Q: A tryptophan on a helix lies in the site this antibody Fv faces on Streptococcus sigma-70 region 2. What suits the surface around it?

The target is: MSANRDDYYKKEYERIVNRFIWNISIYGSMSDCYDACYQEAVDEIEKLYEKAYGSEDITSGLRNWALNTIKRYYLMNKKKVSEWVS

The starting antibody is: VH: QVQLQQSGPRLVRPSQTLSLTCAISGDSVSNTNVVWSWIRQSPSRGLEWLGRTHYRSGWHNDYAVSVKSRITVNPDTSRNQFTLQLNSVTPEDTALYYCARLPLRGKDSPEGFDYWGQGTLVTVSS VL: QSALTQPASVSGSPGQSITISCTGTSSDGATLLVLSWYQQHPDKAPKVLLYEVSKRASGVSSRFSGSKSGNTASLTISGLQAEDQADYHCSSVAGDNGFVFGGGTKLTVL

Here is the predicted structure of the unmutated complex.
Amino acid sequence: MSANRDDYYKKEYERIVNRFIWNISIYGSMSDCYDACYQEAVDEIEKLYEKAYGSEDITSGLRNWALNTIKRYYLMNKKKVSEWVS
Amino acid sequence: QVQLQQSGPRLVRPSQTLSLTCAISGDSVSNTNVVWSWIRQSPSRGLEWLGRTHYRSGWHNDYAVSVKSRITVNPDTSRNQFTLQLNSVTPEDTALYYCARLPLRGKDSPEGFDYWGQGTLVTVSS
Amino acid sequence: QSALTQPASVSGSPGQSITISCTGTSSDGATLLVLSWYQQHPDKAPKVLLYEVSKRASGVSSRFSGSKSGNTASLTISGLQAEDQADYHCSSVAGDNGFVFGGGTKLTVL
């Protein structure tokens, strides 16, 4: 597996996570974007993982990192959103 | 060509309310693609984000934990401005206060706070 | 005190390269993904230089570059010029939908 391919997937997983973190931080006070943003990020991560067949041992670690990271930010901001909309 | 013009008193006594106004030209306070913030700066604490207001399906506000119990940020669409109110001030609230704009760009990452007011040095003293 | 730690000061001579660090507390580095850098000249408001660690804001010279490794983001200024003498601040999101700034770094150009 080439270094360029590893760098490509790393950057793509980071881009998906970056966009989610920023969007949830900015839109997090709007509950309807909150869940939709999370599901969209999950879907993009899984689609990127499927695209990476043949690189599964490296991209599995990146996928797990990405999923865990967006889940942490989702749960942290979900608590905040319930305070605002209730 | 966005400009943020600040106004408000520069001296406030302890226990009183600090009030500042940020008037916007070249953009709208109700622009759904931006967030309007207050940030202050002091030698001891550096830059501190205080709070924001933004409009998207209604008005939404968020405040820093450190000031959450004392702060209000209010938009005013008729005057195209937003205000900071900080209650029960102490000398620790002495700082240079800025208003700033944070653009949203759909699914793209924003560039950060791109336009800032000129700054208002507020002294809290007896 | 700050969740983002910067050195208090750095210095360099014209034409040299210097690097300013910004270290976060998150072990997974996710806080750094949305990290921005601001330049602040005396008596002026901060101006955004970089966002998303390494992307340059509109009109910012390619002499300014950014990177990250682990929990540390770095701002590098190459070809140092007298007008680069300023305070530099890193910033990221906070876990409560807010923003956090580093303590700031004073750059002196000798």

A: Every structure and binding effect here comes from a prediction model, not an experiment. Antibody residues are marked heavy or light and numbered sequentially along each chain; unmarked residues are the target's. Each step is compared with the parent, the best design so far.

Q: What does heavy R105Y do in CDR-H3?

A: Predicted binding is greatly improved, and this becomes the parent. Arginine has no stable contact, whereas tyrosine lies against R15, N18, R19 and that tryptophan, W22, and its backbone hydrogen-bonds to N23. A neutral ring probably suits this arginine-lined patch better than another positive charge. Light D28 loses its salt bridge to R72.

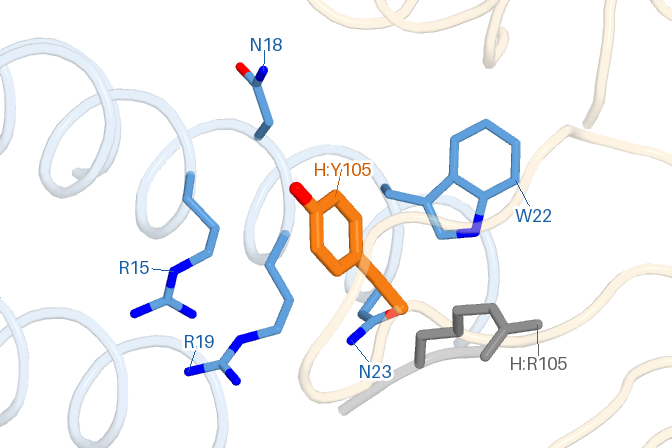
Heavy R105Y, with the old side chain gray, the new one orange, and target R15, N18, R19, W22 and N23 blue. Throughout, dashed lines are the polar contacts of just the one model drawn; the discussion ignores those that don't recur across predictions.

Q: And heavy Y105M?

A: It is far inferior by the score. Methionine keeps most of tyrosine's partners but misses R15, and heavy G106 loses its backbone bond to R19. A flexible chain may cover this helix less well than a ring.

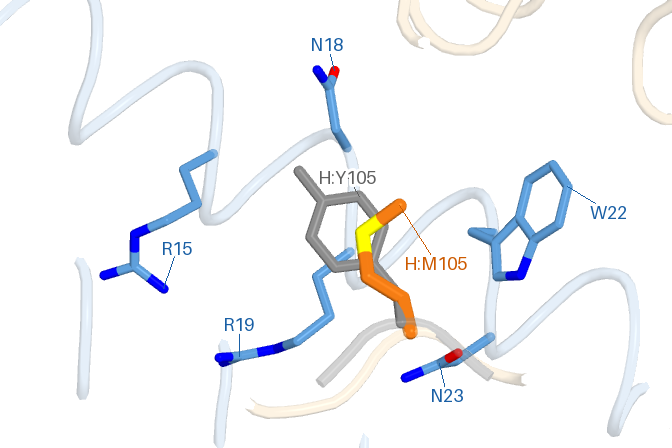
Heavy Y105M beside R15, N18, R19, W22 and N23.

Q: What about heavy L104V/light N97G?

A: Predicted binding is sharply reduced. Valine still meets I26 and Y27, but glycine gives up asparagine's contact with G28. Heavy V35 and L102 also leave I26, and heavy P103 loses its backbone bond to W22. Neither change can be blamed alone.

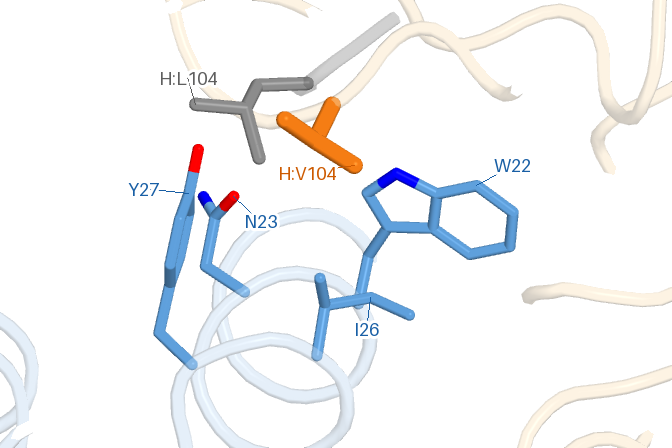
Heavy L104V with W22, N23, I26 and Y27.

Q: How does heavy R56N fare in CDR-H2?

A: Predicted binding is essentially unchanged, so the parent stays. Arginine's packing and hydrogen bond with Y27 give way to contact with M30, suggesting that bond is dispensable.

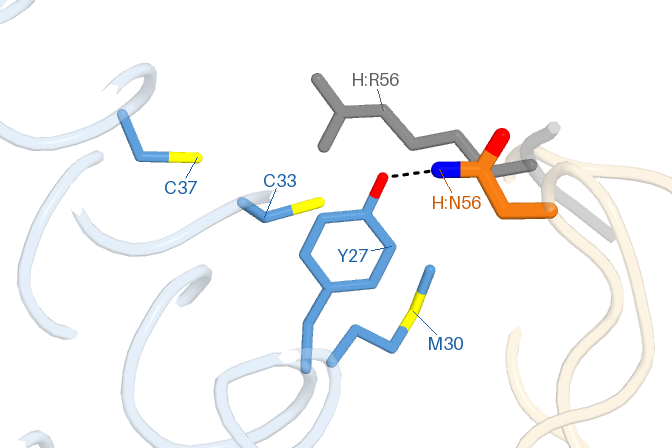
Heavy R56N near Y27, M30, C33 and C37.

Q: And light F99W, in CDR-L3?

A: It is about level by the score. Either ring rests on W22, while light V93 loses its contact there. The larger ring brings no evident benefit.

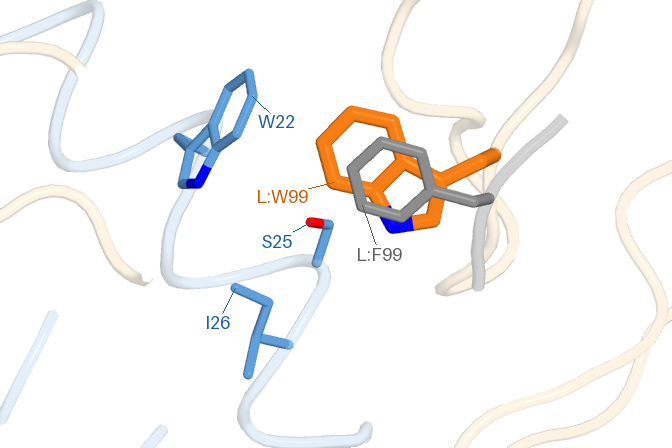
Light F99W beside W22, S25 and I26.

Q: What happens with light V93M?

A: The model makes it less likely to bind. Methionine touches W22 and S25 as valine does, and the light D28 salt bridge returns, but heavy H54 leaves Y27. The longer chain may shift the fit.

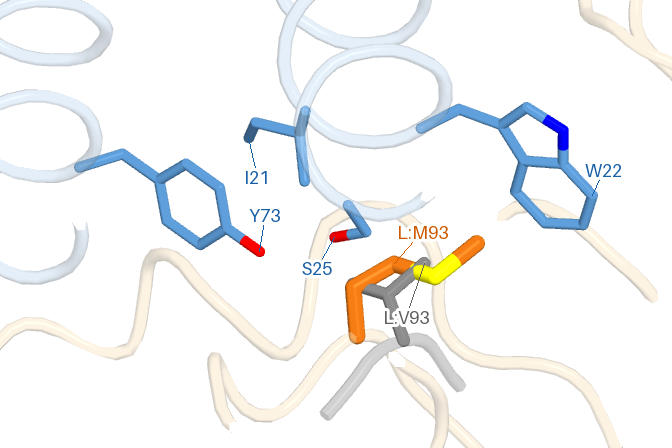
Light V93M with I21, W22, S25 and Y73.

Q: And light V93A?

A: Predicted binding holds steady, and valine stays. Alanine loses W22 and only grazes I21 and S25, while light F99 now reaches S25. This spot seems to tolerate less bulk more readily than more.

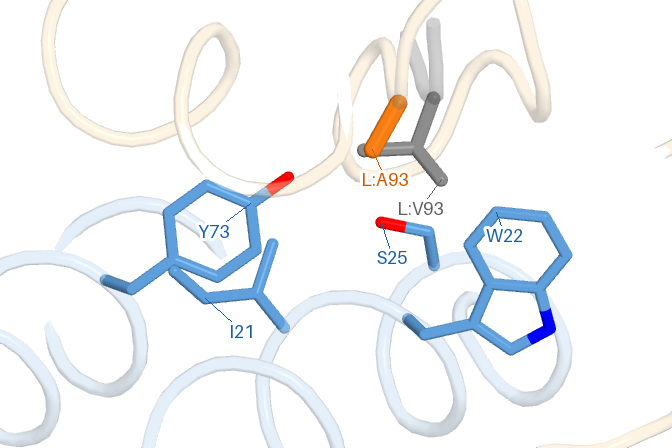
Light V93A with I21, W22, S25 and Y73.

Q: What does light D96V/N97Q do?

A: Predicted binding is improved, and both changes carry forward. Aspartate has no lasting partner, but valine meets G28, Y34, N77 and V81, with a backbone bond to N77. The neighboring change trades G28 for W84. Uncharged residues may suit this partly hydrophobic patch, though the two contributions cannot be separated.

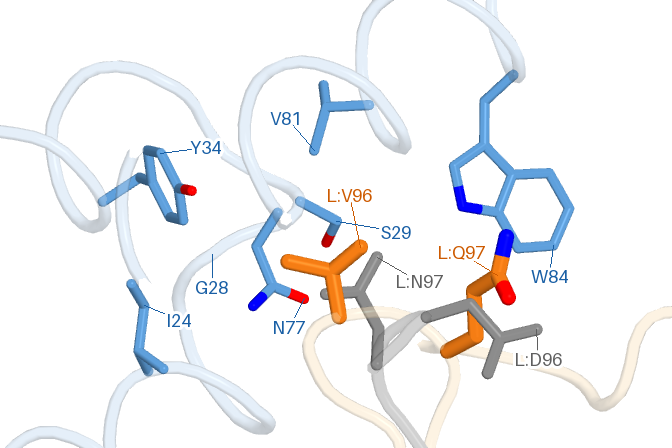
Light D96V/N97Q near G28, Y34, N77, V81 and W84.

Q: How about heavy Y105E?

A: It is much less likely to bind, by the model. Glutamate keeps none of tyrosine's contacts, and heavy P103 loses its bond to W22. Despite the nearby arginines, negative charge apparently cannot replace ring packing.

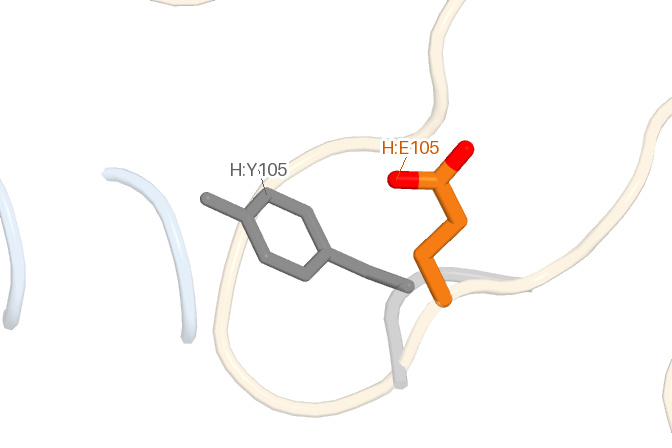
Heavy Y105E, with no target residue close enough to draw.

Q: And heavy Y105W/light V34Y?

A: The pair is far inferior by the score. Tryptophan adds a backbone bond to R19 but loses R15. In CDR-L1, valine touches N18, I21 and W22, while tyrosine keeps only W22. Either larger residue could be responsible.

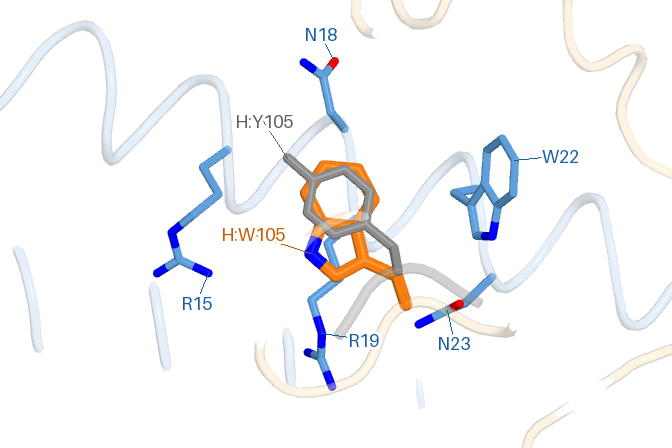
Heavy Y105W beside R15, N18, R19, W22 and N23.

Q: What comes of light G98Y?

A: Predicted binding is greatly reduced. Glycine has no regular contact and tyrosine reaches S25, but light V93 loses W22, light V96 loses G28, and heavy K68 loses W84. The loop may need glycine's smallness or flexibility.

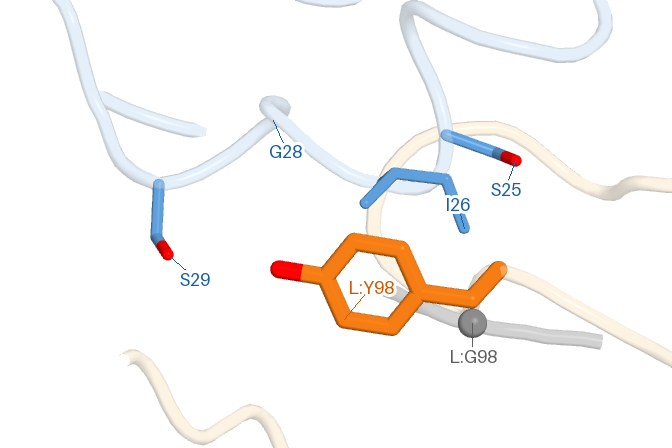
Light G98Y near S25, I26, G28 and S29.

Q: And heavy R56I/light E52N?

A: By the model, binding is far less likely. Isoleucine preserves the Y27 contact, but asparagine merely brushes N18, where glutamate packs and forms a hydrogen bond. The CDR-H3 backbone bonds to W22 and N23 also go. Losing the N18 bond is a plausible cause, but this step does not isolate it.

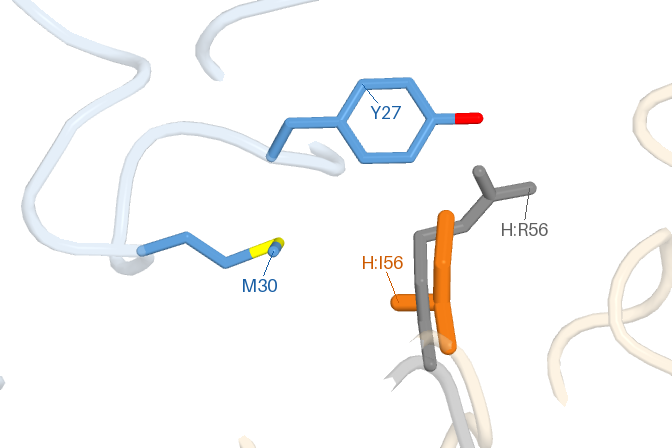
Heavy R56I with Y27 and M30.

Q: What about heavy Y105T?

A: Predicted binding is steeply reduced. The model cannot place this variant reliably, so its contacts explain nothing. Threonine may be too short to span tyrosine's patch.

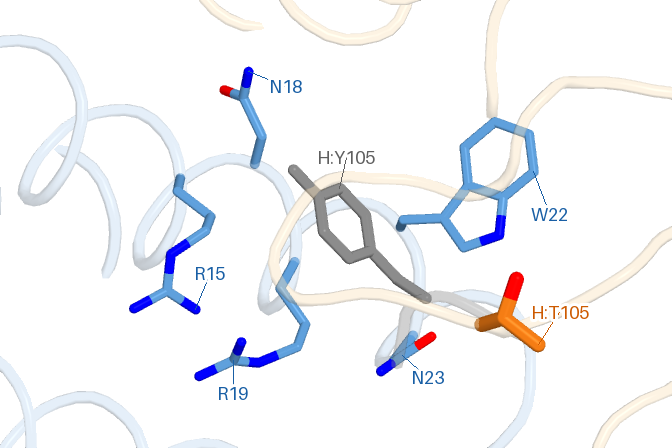
Heavy Y105T laid onto the parent's pose, with R15, N18, R19, W22 and N23.

Q: And heavy G106S?

A: It roughly ties by the score and is not kept. Both residues only skim R19, so the added hydroxyl seems to have little to do.

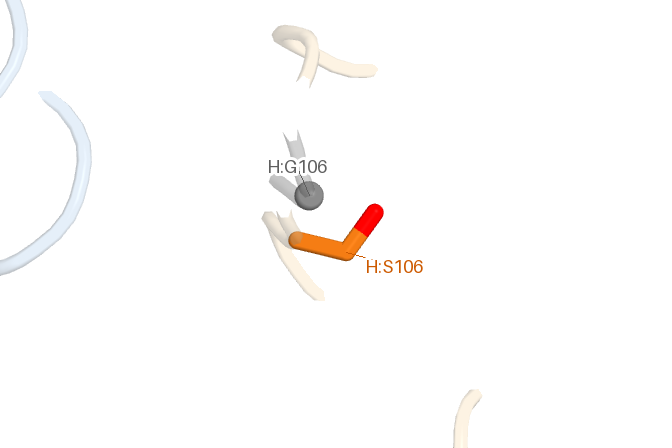
Heavy G106S, with no target residue near enough to show.

Q: How does heavy L102V fare?

A: It is superior by the score and becomes the parent. Leucine touches only W22 here, while valine touches both W22 and I26. Its compact branched shape probably fits this hydrophobic pair better.

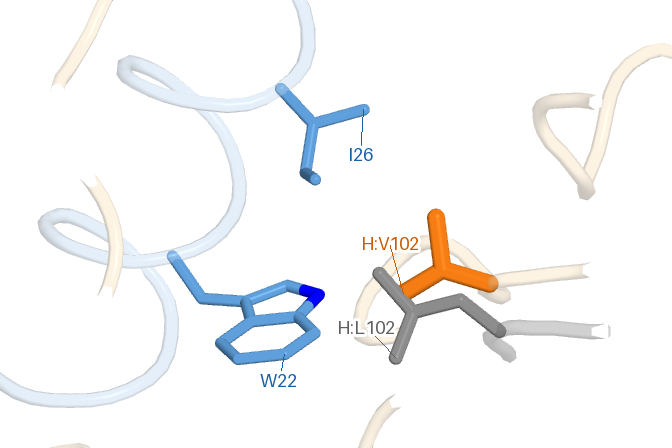
Heavy L102V beside W22 and I26.

Q: What does light V93L do?

A: Predicted binding is much reduced, although leucine adds I21 to valine's W22 and S25. Light V96 loses S29 and gains a backbone bond to N77. The contacts hardly explain the drop, but crowding would fit the methionine and alanine results too.

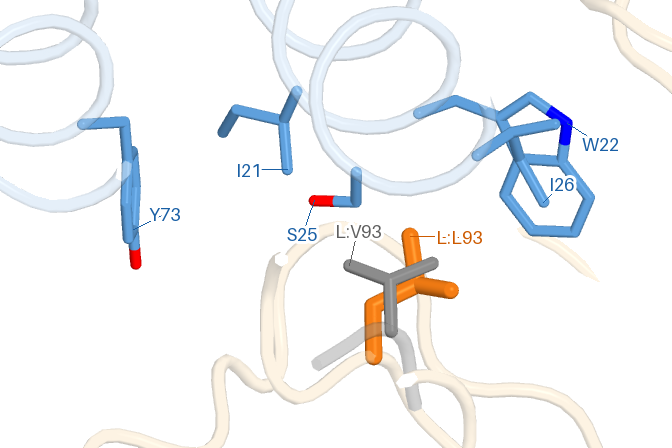
Light V93L with I21, W22, S25, I26 and Y73.

Q: And the reversal, heavy Y105R?

A: It is inferior by the score. Arginine now holds R19, W22 and the N23 backbone bond but misses N18, and heavy R52 loses its bond to the I26 backbone. Charge repulsion may contribute.

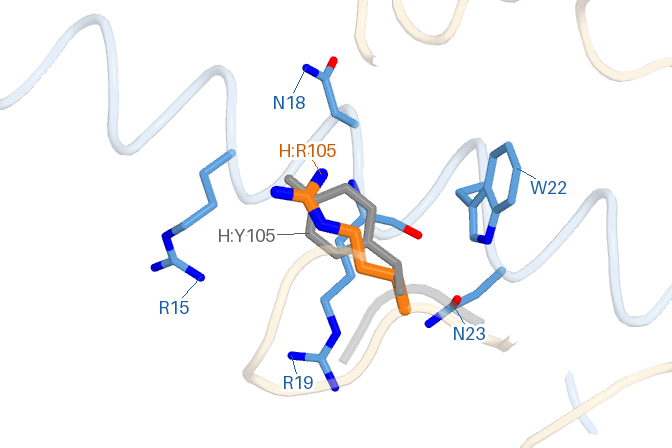
Heavy Y105R beside R15, N18, R19, W22 and N23.

Q: What about light V96N?

A: Predicted binding is reduced. Asparagine keeps G28 and W84, loses S29, and adds K80 and V81, with hydrogen bonds to N77 and K80. Elsewhere, heavy R56 leaves M30 and light L33 leaves W65. The new bonds may not repay the cost of burying a polar group.

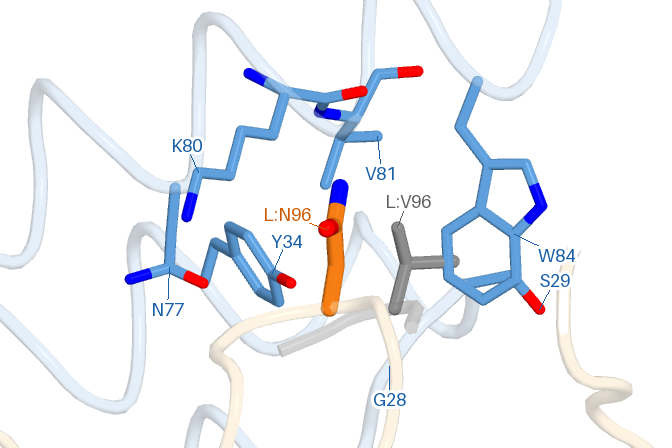
Light V96N near G28, S29, N77, K80, V81 and W84.

Q: Which design ranks highest overall?

A: The one carrying heavy L102V/R105Y and light D96V/N97Q. It is far superior to the start by the score, with a confidently modelled interface.

Its sequence is: VH: QVQLQQSGPRLVRPSQTLSLTCAISGDSVSNTNVVWSWIRQSPSRGLEWLGRTHYRSGWHNDYAVSVKSRITVNPDTSRNQFTLQLNSVTPEDTALYYCARVPLYGKDSPEGFDYWGQGTLVTVSS VL: QSALTQPASVSGSPGQSITISCTGTSSDGATLLVLSWYQQHPDKAPKVLLYEVSKRASGVSSRFSGSKSGNTASLTISGLQAEDQADYHCSSVAGVQGFVFGGGTKLTVL

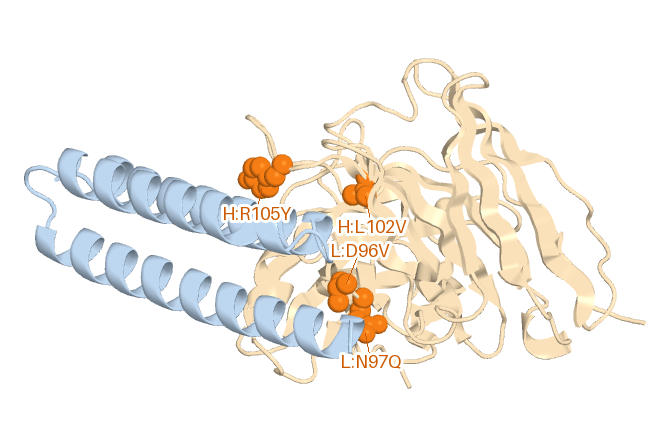
The whole complex, with the target pale blue, the antibody pale orange, and side chains that differ from the start as orange spheres.

Q: So what does this target want from a binder?

A: The predictions favor snug hydrophobic packing around W22 and I26, supplied by heavy V102 and L104 and light V34, V93 and F99. At heavy 105 they favor tyrosine, lying along N18, R19 and W22, over every alternative tried. Near G28 and W84 they favor light V96 paired with light Q97. Polar contacts frame this core, including light E52 to N18 and the CDR-H3 backbone to W22 and N23.

They disfavor charge at heavy 105, side chains larger than valine at light 93, a bulky ring at light 98, and asparagine in place of valine at light 96. Extra contacts alone do not ensure better predicted binding.